The most distinctive residue of this site is a lysine set among glycines, on a loop between two helices of the K Homology domain-containing protein from Candidatus Aenigmatarchaeota archaeon. In K Homology domains, a glycine-rich loop of this kind typically helps to hold single-stranded RNA or DNA. The binder is an 81-residue minibinder made of helices. All the structures here are models, and every effect on binding is a computed prediction from those models, not a measurement.

Target sequence: MQSPLCEICLKNEDILCAGCQRKLTAGMITHTEVELSRILWKLQERYKSIQAGGFAYAKDVGKTLLVVVPKGSAGKMIGKGGAIISELESALHKKVKIVEEGTLEDVVKDIIGRSELIGINKVFGAEGERYRVRVRRAQLNKSEVEGIIRAVTGKKAEVVFE
Starting binder sequence: SIFRKIERVLRFIRRYYERNGEEDRYRELYREYERIRRRARREGGLSDDLRDDIEDLYYDFYYAFYYFDIPFDEIRELVRN

The two are predicted to dock like this:
Amino acid sequence: MQSPLCEICLKNEDILCAGCQRKLTAGMITHTEVELSRILWKLQERYKSIQAGGFAYAKDVGKTLLVVVPKGSAGKMIGKGGAIISELESALHKKVKIVEEGTLEDVVKDIIGRSELIGINKVFGAEGERYRVRVRRAQLNKSEVEGIIRAVTGKKAEVVFE
Amino acid sequence: SIFRKIERVLRFIRRYYERNGEEDRYRELYREYERIRRRARREGGLSDDLRDDIEDLYYDFYYAFYYFDIPFDEIRELVRN
């Protein structure tokens, strides 16, 4: 199971080691990531697929917790019939969105789901490089998608409906 | 058979991959299915390793349904008898 916590902190609900505490204080890991790690550690006894999965990091984007998982593991983290993602949402009291690690294009396609990606163009301006994400109009929240792309890839994105 | 059920699911999700320009992802999924089917035919049955591979394939189906926002109940109906 991949997790941003060290093995000791993953197994122990009561404390963080000095190293993990420093990461938390410095903002390198978040309270939500600690909570998510410990929830998954408990769930993996019931849902063995979590052992082959886990997560790299998680970010709050609006009212949704974005959980970035190892490539090839999204189905294992969603679970049969969505059982695992339902447990996570219940325990965290938040909507959860699972996204796999990948290229910018892979991440964008994962985020926009049914919407058709026309293309991604790199744009250079006074504030540096940005990415114009051209999507055939569908039921999308532009700001939410832009925020998720920034959170997952670190890249500035502008969603344009065409 | 189990492979007939898998083929029903693959046929169902194919159009979603094609409609969204994701043919490469569908082809990878189909290749994994073909690898499993060919090995099962060669061996004359389903070893524990092949059963594990089939289970992994079902996790990929749940991911596809999640990814395309298709109700999970649909996969249960596709694999019913």

The lysine is K80 of the target, flanked by G79, G81 and G82. Around it lie the helix residues A74, G75, K76 and I78, the strand residues K97, I98 and E100, and a rim formed by D106, K109, D110, G113 and R114. The binder covers this surface mainly with helix 3, whose tyrosines Y59, Y62, Y63, Y66 and Y67 face the target. E55 and D56 of the same helix pair with K80 and K76, and F72 of helix 4 rests on I78, G81 and G82. This starting binder is the first lead.

The first design carries two mutations, Y67->K in helix 3 and F72->Q in helix 4. It is predicted to be a far weaker binder than the current lead, which stays in place. In the lead, Y67 lies against target K109 and D110 and its side chain hydrogen-bonds to the backbone of K109, while F72 covers I78 and the glycines. No reliable placement emerges for either new side chain. A likely reason is that both aromatic rings are lost, though the two effects cannot be separated.

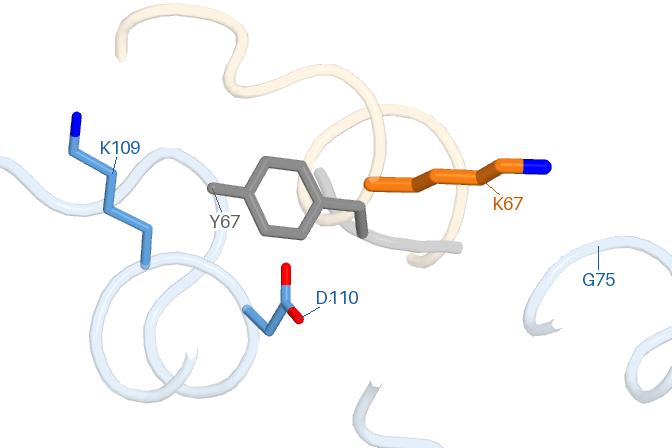
Y67->K beside target residues G75, K109 and D110, with the old side chain in gray, the new one in orange and the target in blue. The close-ups each come from a single predicted structure, whose polar contacts are dashed; the text follows the consensus of the predictions, so the two can differ.

Next, E55->A and Y62->E are made together in helix 3. This design comes out behind the current lead in the prediction, so neither mutation is kept. E55 forms a salt bridge with target K80, and Y62 lies over K80 and G81. Alanine cannot form the salt bridge. Glutamate at 62 could in principle offer a new charge to K80, but its modelled position is too uncertain to show whether it does.

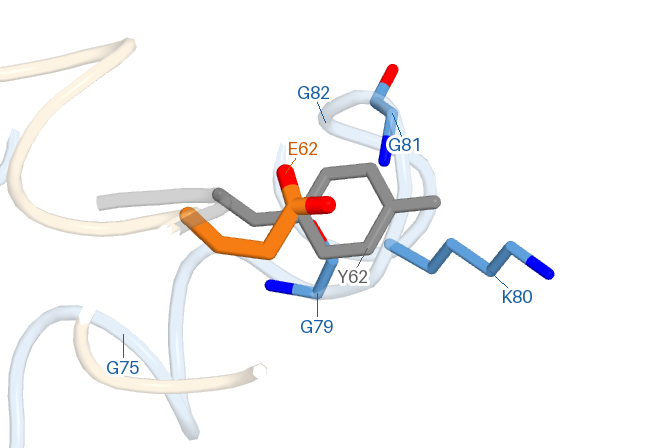
Y62->E near target residues G79, K80 and G81.

The following design combines Y59->H in helix 3 with F72->Y in helix 4. The calculation strongly disfavors it, and the lead is unchanged. Y59 spans target S49, G75, K76 and K80, and F72 sits on I78, G81 and G82. Histidine is smaller than tyrosine, and tyrosine at 72 brings a polar hydroxyl to a largely nonpolar contact; either could contribute, but the new contacts are not reliably modelled.

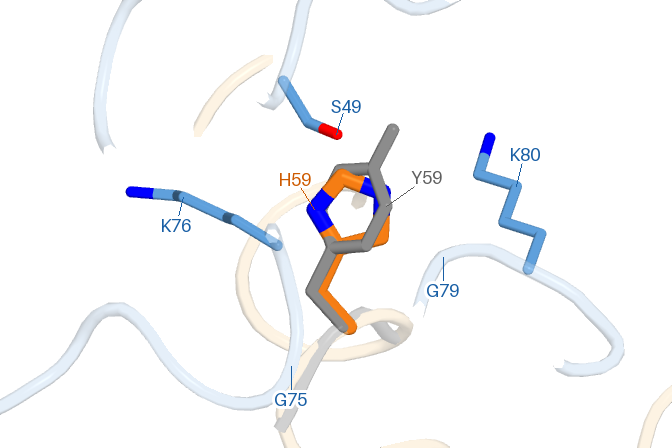
Y59->H laid onto the earlier pose, near target residues S49, G75, K76 and K80.

R19->G, in helix 1, and E22->Q, in the loop after it, are tested as a pair. The pair is predicted to stabilize the complex by a large margin and becomes the current lead. R19 has no steady contact beforehand, whereas the backbone of G19 now hydrogen-bonds to target R137. Q22 still lies on K109, as E22 does, and adds a side-chain hydrogen bond to its backbone. Elsewhere, binder R25 gains a salt bridge with D106 and Y63 gains contact with I78 and D110, while Y67 lets go of K109. Neither mutation can be credited alone.

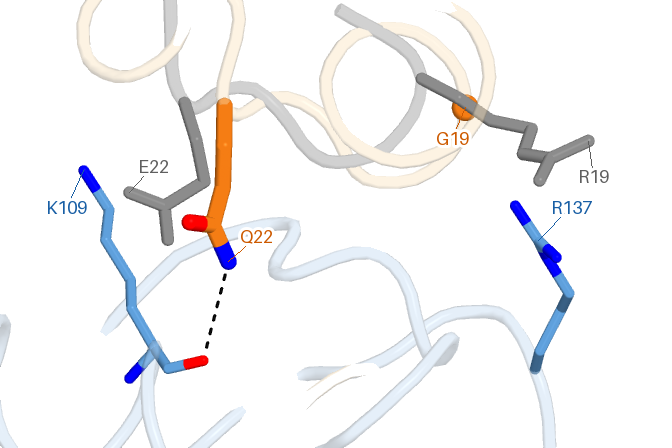
R19->G and E22->Q near target residues K109 and R137.

With that lead as the parent, R25->H in helix 2 joins F72->L in helix 4. The design is expected to be a much weaker binder, and the lead carries on without it. R25 forms salt bridges with target D106 and D110 and also lies along K109; F72 keeps its place on I78, G81 and G82. Histidine is a less dependable positive charge than arginine, and leucine lacks a ring. These are plausible reasons, not separable ones, because neither replacement has a trustworthy position.

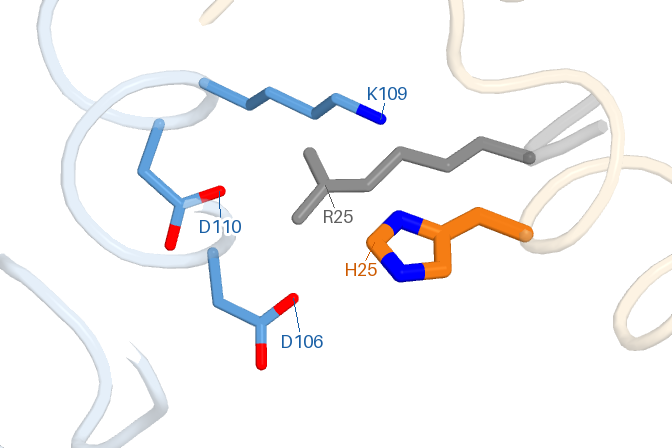
R25->H near target residues D106, K109 and D110.

A single mutation, E55->G in helix 3, comes next. It is predicted to destabilize the complex, and E55 remains in the lead. The salt bridge from E55 to target K80 disappears, since glycine has no side chain and makes no steady contact here. The backbone hydrogen bond from G19 to R137 is lost as well. The missing negative charge opposite K80 probably accounts for part of the loss.

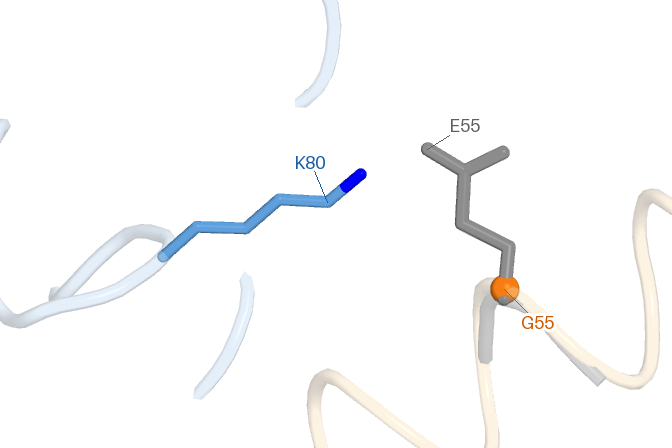
E55->G near target residue K80.

Y16->K, in helix 1, is also tested alone. It falls far behind the current lead in the prediction and is not carried forward. Y16 lies against target R114, a contact that an aromatic ring can make well with arginine. Lysine replaces the ring with a positive charge facing another positive charge, so repulsion is a reasonable inference, even though the new side chain is not placed with confidence.

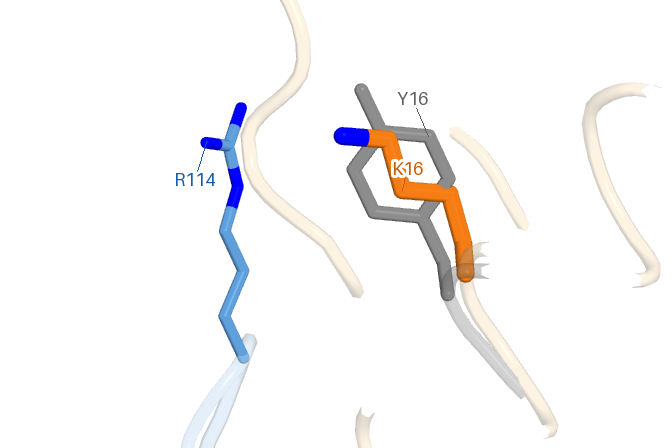
Y16->K laid onto the earlier pose, near target residue R114.

Four residues further along helix 1, N20->A is made by itself. The calculation favors it, and A20 enters the current lead. N20 gives a side-chain hydrogen bond to the backbone of target G113; A20 has only light contact with the stretch from G113 to L117. The G19 hydrogen bond to R137 and the contact between Y66 and K97 also go. On paper these are losses, so the contacts do not explain the gain.

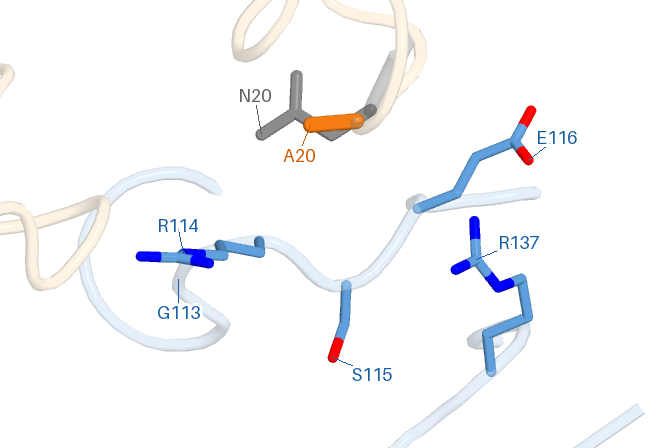
N20->A near target residues G113, R114, S115 and E116.

Y67->L in helix 3 and D73->R in helix 4 are then combined. This design is expected to be far weaker than the current lead, which is retained. By now Y67 rests on target D110 alone, and D73 touches nothing steadily. Leucine has neither the ring nor the hydroxyl of tyrosine, which may matter beside an acidic residue. The contacts offer no reason to blame or clear D73->R.

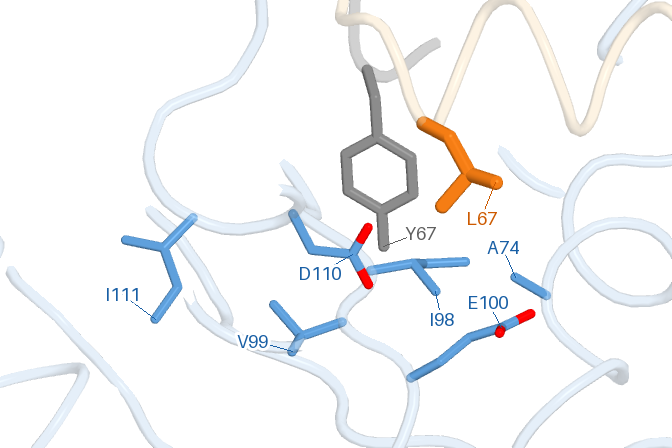
Y67->L near target residues E100 and D110.

Y59->N is tested alone in helix 3. It is predicted to weaken binding, and Y59 stays. Where the tyrosine reaches S49, G75, K76 and K80 of the target, the asparagine keeps only G75 and K76. Y62 picks up a contact with G79, but the salt bridge between binder D56 and target K76 is lost. The shorter side chain probably covers too little of this surface.

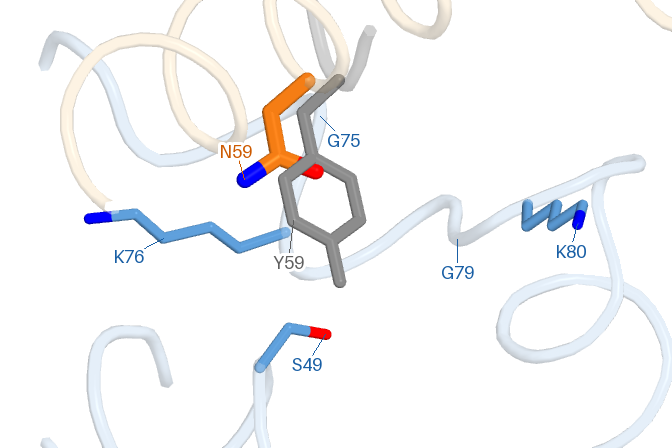
Y59->N near target residues S49, G75, K76 and K80.

Another pair, Y66->L in helix 3 with F72->L in helix 4, is strongly disfavored by the calculation. The current lead does not change. Y66 sits among target I78, I85 and I98 and also hydrogen-bonds through its side chain to the backbone of I98. Leucine can still be greasy there but cannot make that hydrogen bond. F72->L gives up a ring at the same time, so the cost cannot be assigned to one position, and neither leucine is confidently placed.

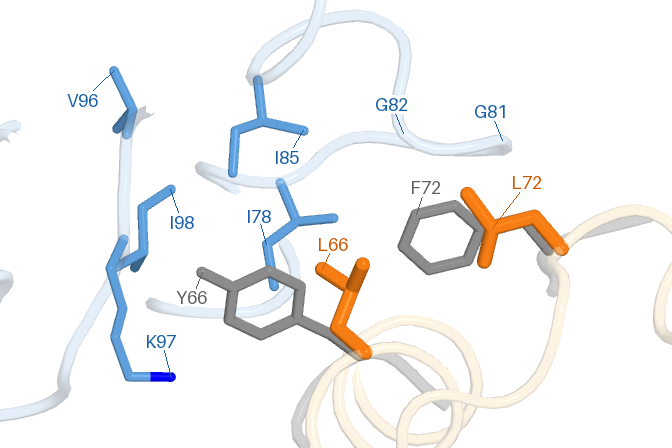
Y66->L and F72->L laid onto the earlier pose, near target residues I78, G81, I85 and I98.

R51->E, near the start of helix 3, reverses a charge. The mutation is expected to hurt binding badly, and R51 is kept. R51 has no steady contact with the target, and no dependable position is found for E51. The interface contacts therefore give no explanation for so large an effect.

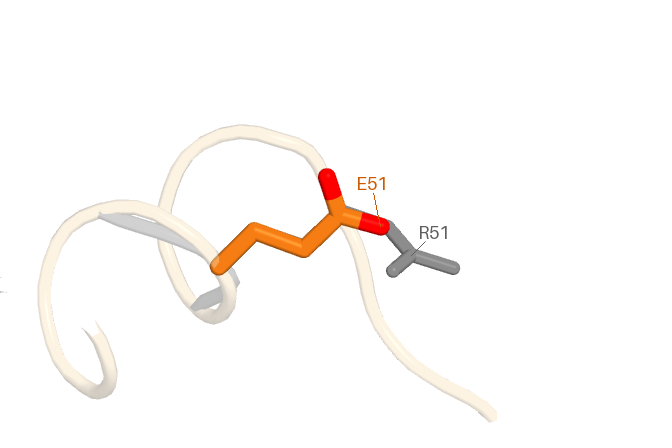
R51->E laid onto the earlier pose, with no target residue close enough to be drawn.

At the end of helix 3, Y67->A and F68->L are made side by side. Together they are predicted to destabilize the complex severely, leaving the lead as it was. Y67 lies on target D110; F68 lies on G113 and R114, and its backbone hydrogen-bonds to R114. Both replacements are smaller and lack a ring, so lost coverage is the simplest inference. How the new residues sit remains unclear.

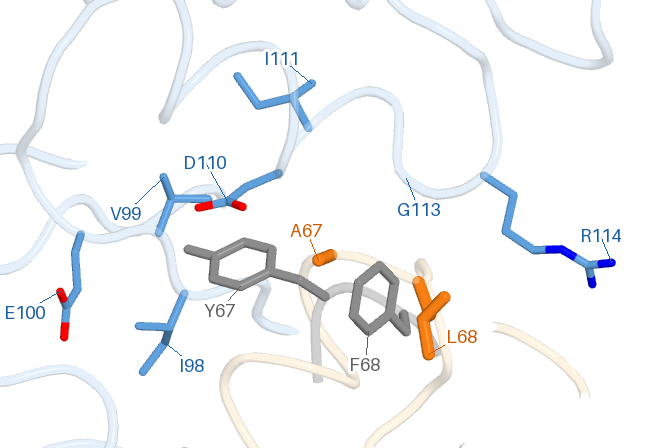
Y67->A and F68->L near target residues D110, G113 and R114.

Y59->H returns, now with Y66->I, also in helix 3. This design comes out far behind in the prediction, and both tyrosines stay in the lead. Y59 covers S49, G75, K76 and K80, while Y66 fills the space by I78, I85 and I98 and bonds to the backbone of I98. Isoleucine suits greasy neighbors but has no hydroxyl for that bond. Without a firm pose, the share of each mutation is unknown.

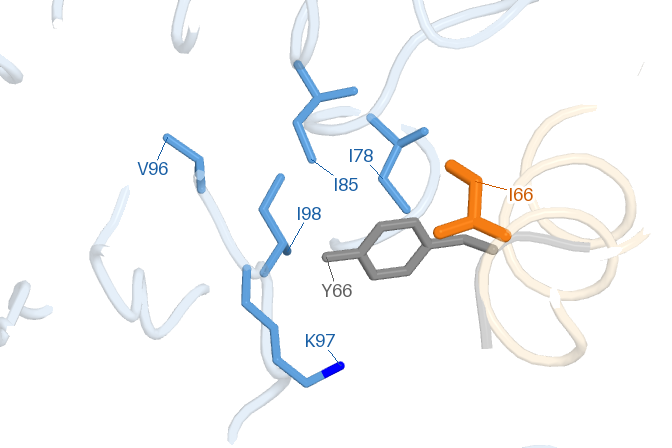
Y66->I laid onto the earlier pose, near target residues I78, I85 and I98.

Y62->F and Y66->W keep an aromatic ring at both helix 3 positions. Even so, the complex is predicted to be much less stable, and the lead holds. Y62 lies on target K80 and G81; Y66 has its isoleucine contacts and the hydrogen bond to I98. Both mutations remove a tyrosine hydroxyl, and tryptophan is also bulkier. Either change may matter, but the replacements are not placed reliably.

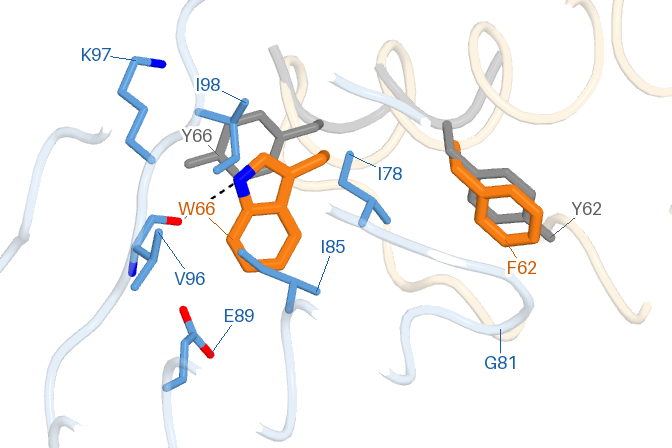
Y62->F and Y66->W near target residues I78, G81, I85 and I98.

R25->M in helix 2 and Y59->S in helix 3 form the next pair. It is expected to be a far weaker binder than the current lead and is set aside. R25 bridges to target D106 and D110, despite having the like charge of K109 close by. Methionine has no charge with which to replace those salt bridges, and serine is much smaller than the tyrosine that covers S49, G75, K76 and K80. The separate costs are unresolved.

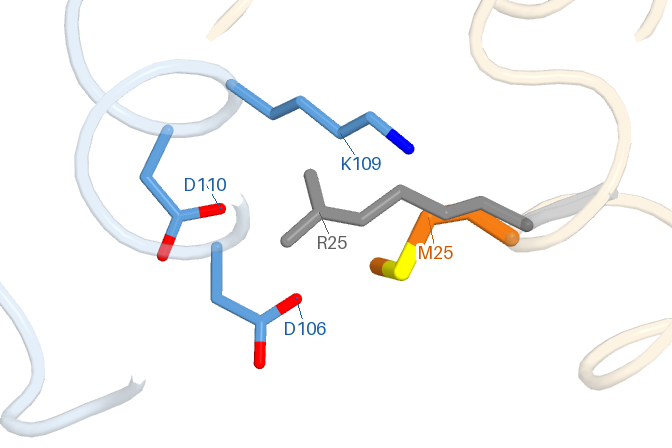
R25->M laid onto the earlier pose, near target residues D106, K109 and D110.

E55->D in helix 3 is joined by R76->E in helix 4. The pair is predicted to bind better than its parent, and both mutations pass into the current lead. D55 keeps the salt bridge to target K80, though with less side chain lying against it. R76 has no steady contact, and E76 only grazes G81. Keeping an acid opposite K80 fits the result, but the gain cannot be divided between the two.

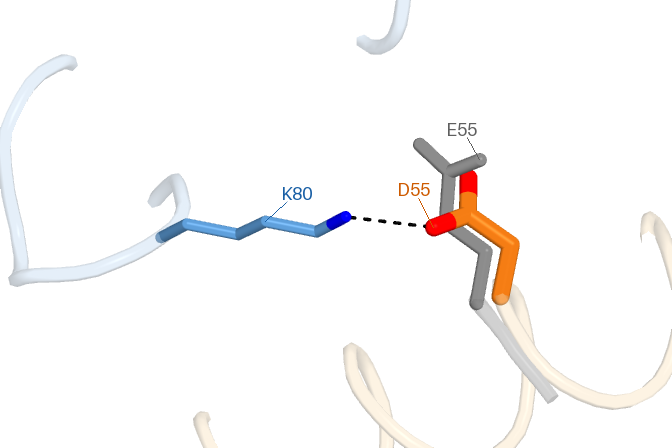
E55->D near target residue K80.

Y59->L, a single mutation in helix 3, comes out behind the current lead in the prediction, and Y59 is retained. Leucine touches target G75, K76 and G79 but no longer reaches S49 or K80. Three other contacts vanish: the salt bridge from D56 to K76, and the side-chain hydrogen bonds from Y62 to the backbone of G81 and from Y63 to the backbone of E100. A greasy side chain alone does not seem to replace the larger, polar-tipped tyrosine.

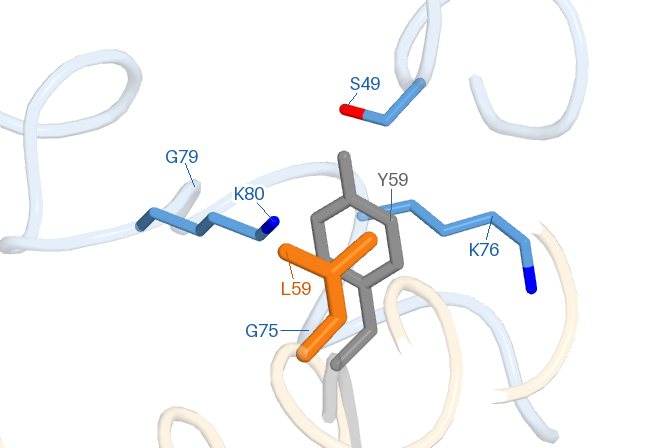
Y59->L near target residues S49, G75, K76, G79 and K80.

The best design overall therefore carries R19->G, N20->A, E22->Q, E55->D and R76->E, and it is predicted to bind far better than the starting binder.

Final binder sequence: SIFRKIERVLRFIRRYYEGAGQEDRYRELYREYERIRRRARREGGLSDDLRDDIDDLYYDFYYAFYYFDIPFDEIEELVRN

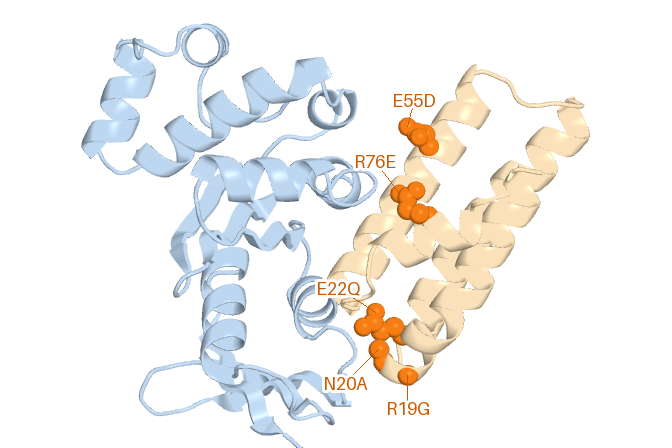
The whole final complex, with the target in pale blue, the binder in pale orange and the side chains that differ from the start as orange spheres.

The predictions favor a binder that meets this target with a tyrosine-rich helix framed by well-placed charges. Position 59 has the clearest support: asparagine and leucine each lose when tested alone, and histidine and serine lose in pairs, so a large tyrosine over S49, G75, K76 and K80 looks best. Position 66 appears to need both a ring among I78, I85 and I98 and a hydroxyl for the backbone of I98, although leucine, isoleucine and tryptophan were only tried alongside other mutations. The same caution applies to Y62, Y67, F68 and F72, where every replacement tried loses in company. Y63 makes many contacts, but it was never varied.

Charge should answer charge. An acid at 55 suits K80: glycine loses on its own, and aspartate is acceptable within a winning pair. D56 facing K76 and D24 facing K109 follow the same logic but are untested. An arginine at 25 suits D106 and D110, with histidine and methionine losing only in pairs. Beside R114, an aromatic residue at 16 is favored and lysine is best avoided.

Near the rim, alanine at 20 is favored by itself, while glycine at 19 and glutamine at 22 are supported only together. Finally, R51 is best left alone: reversing its charge is predicted to be very costly, for reasons the contacts do not show.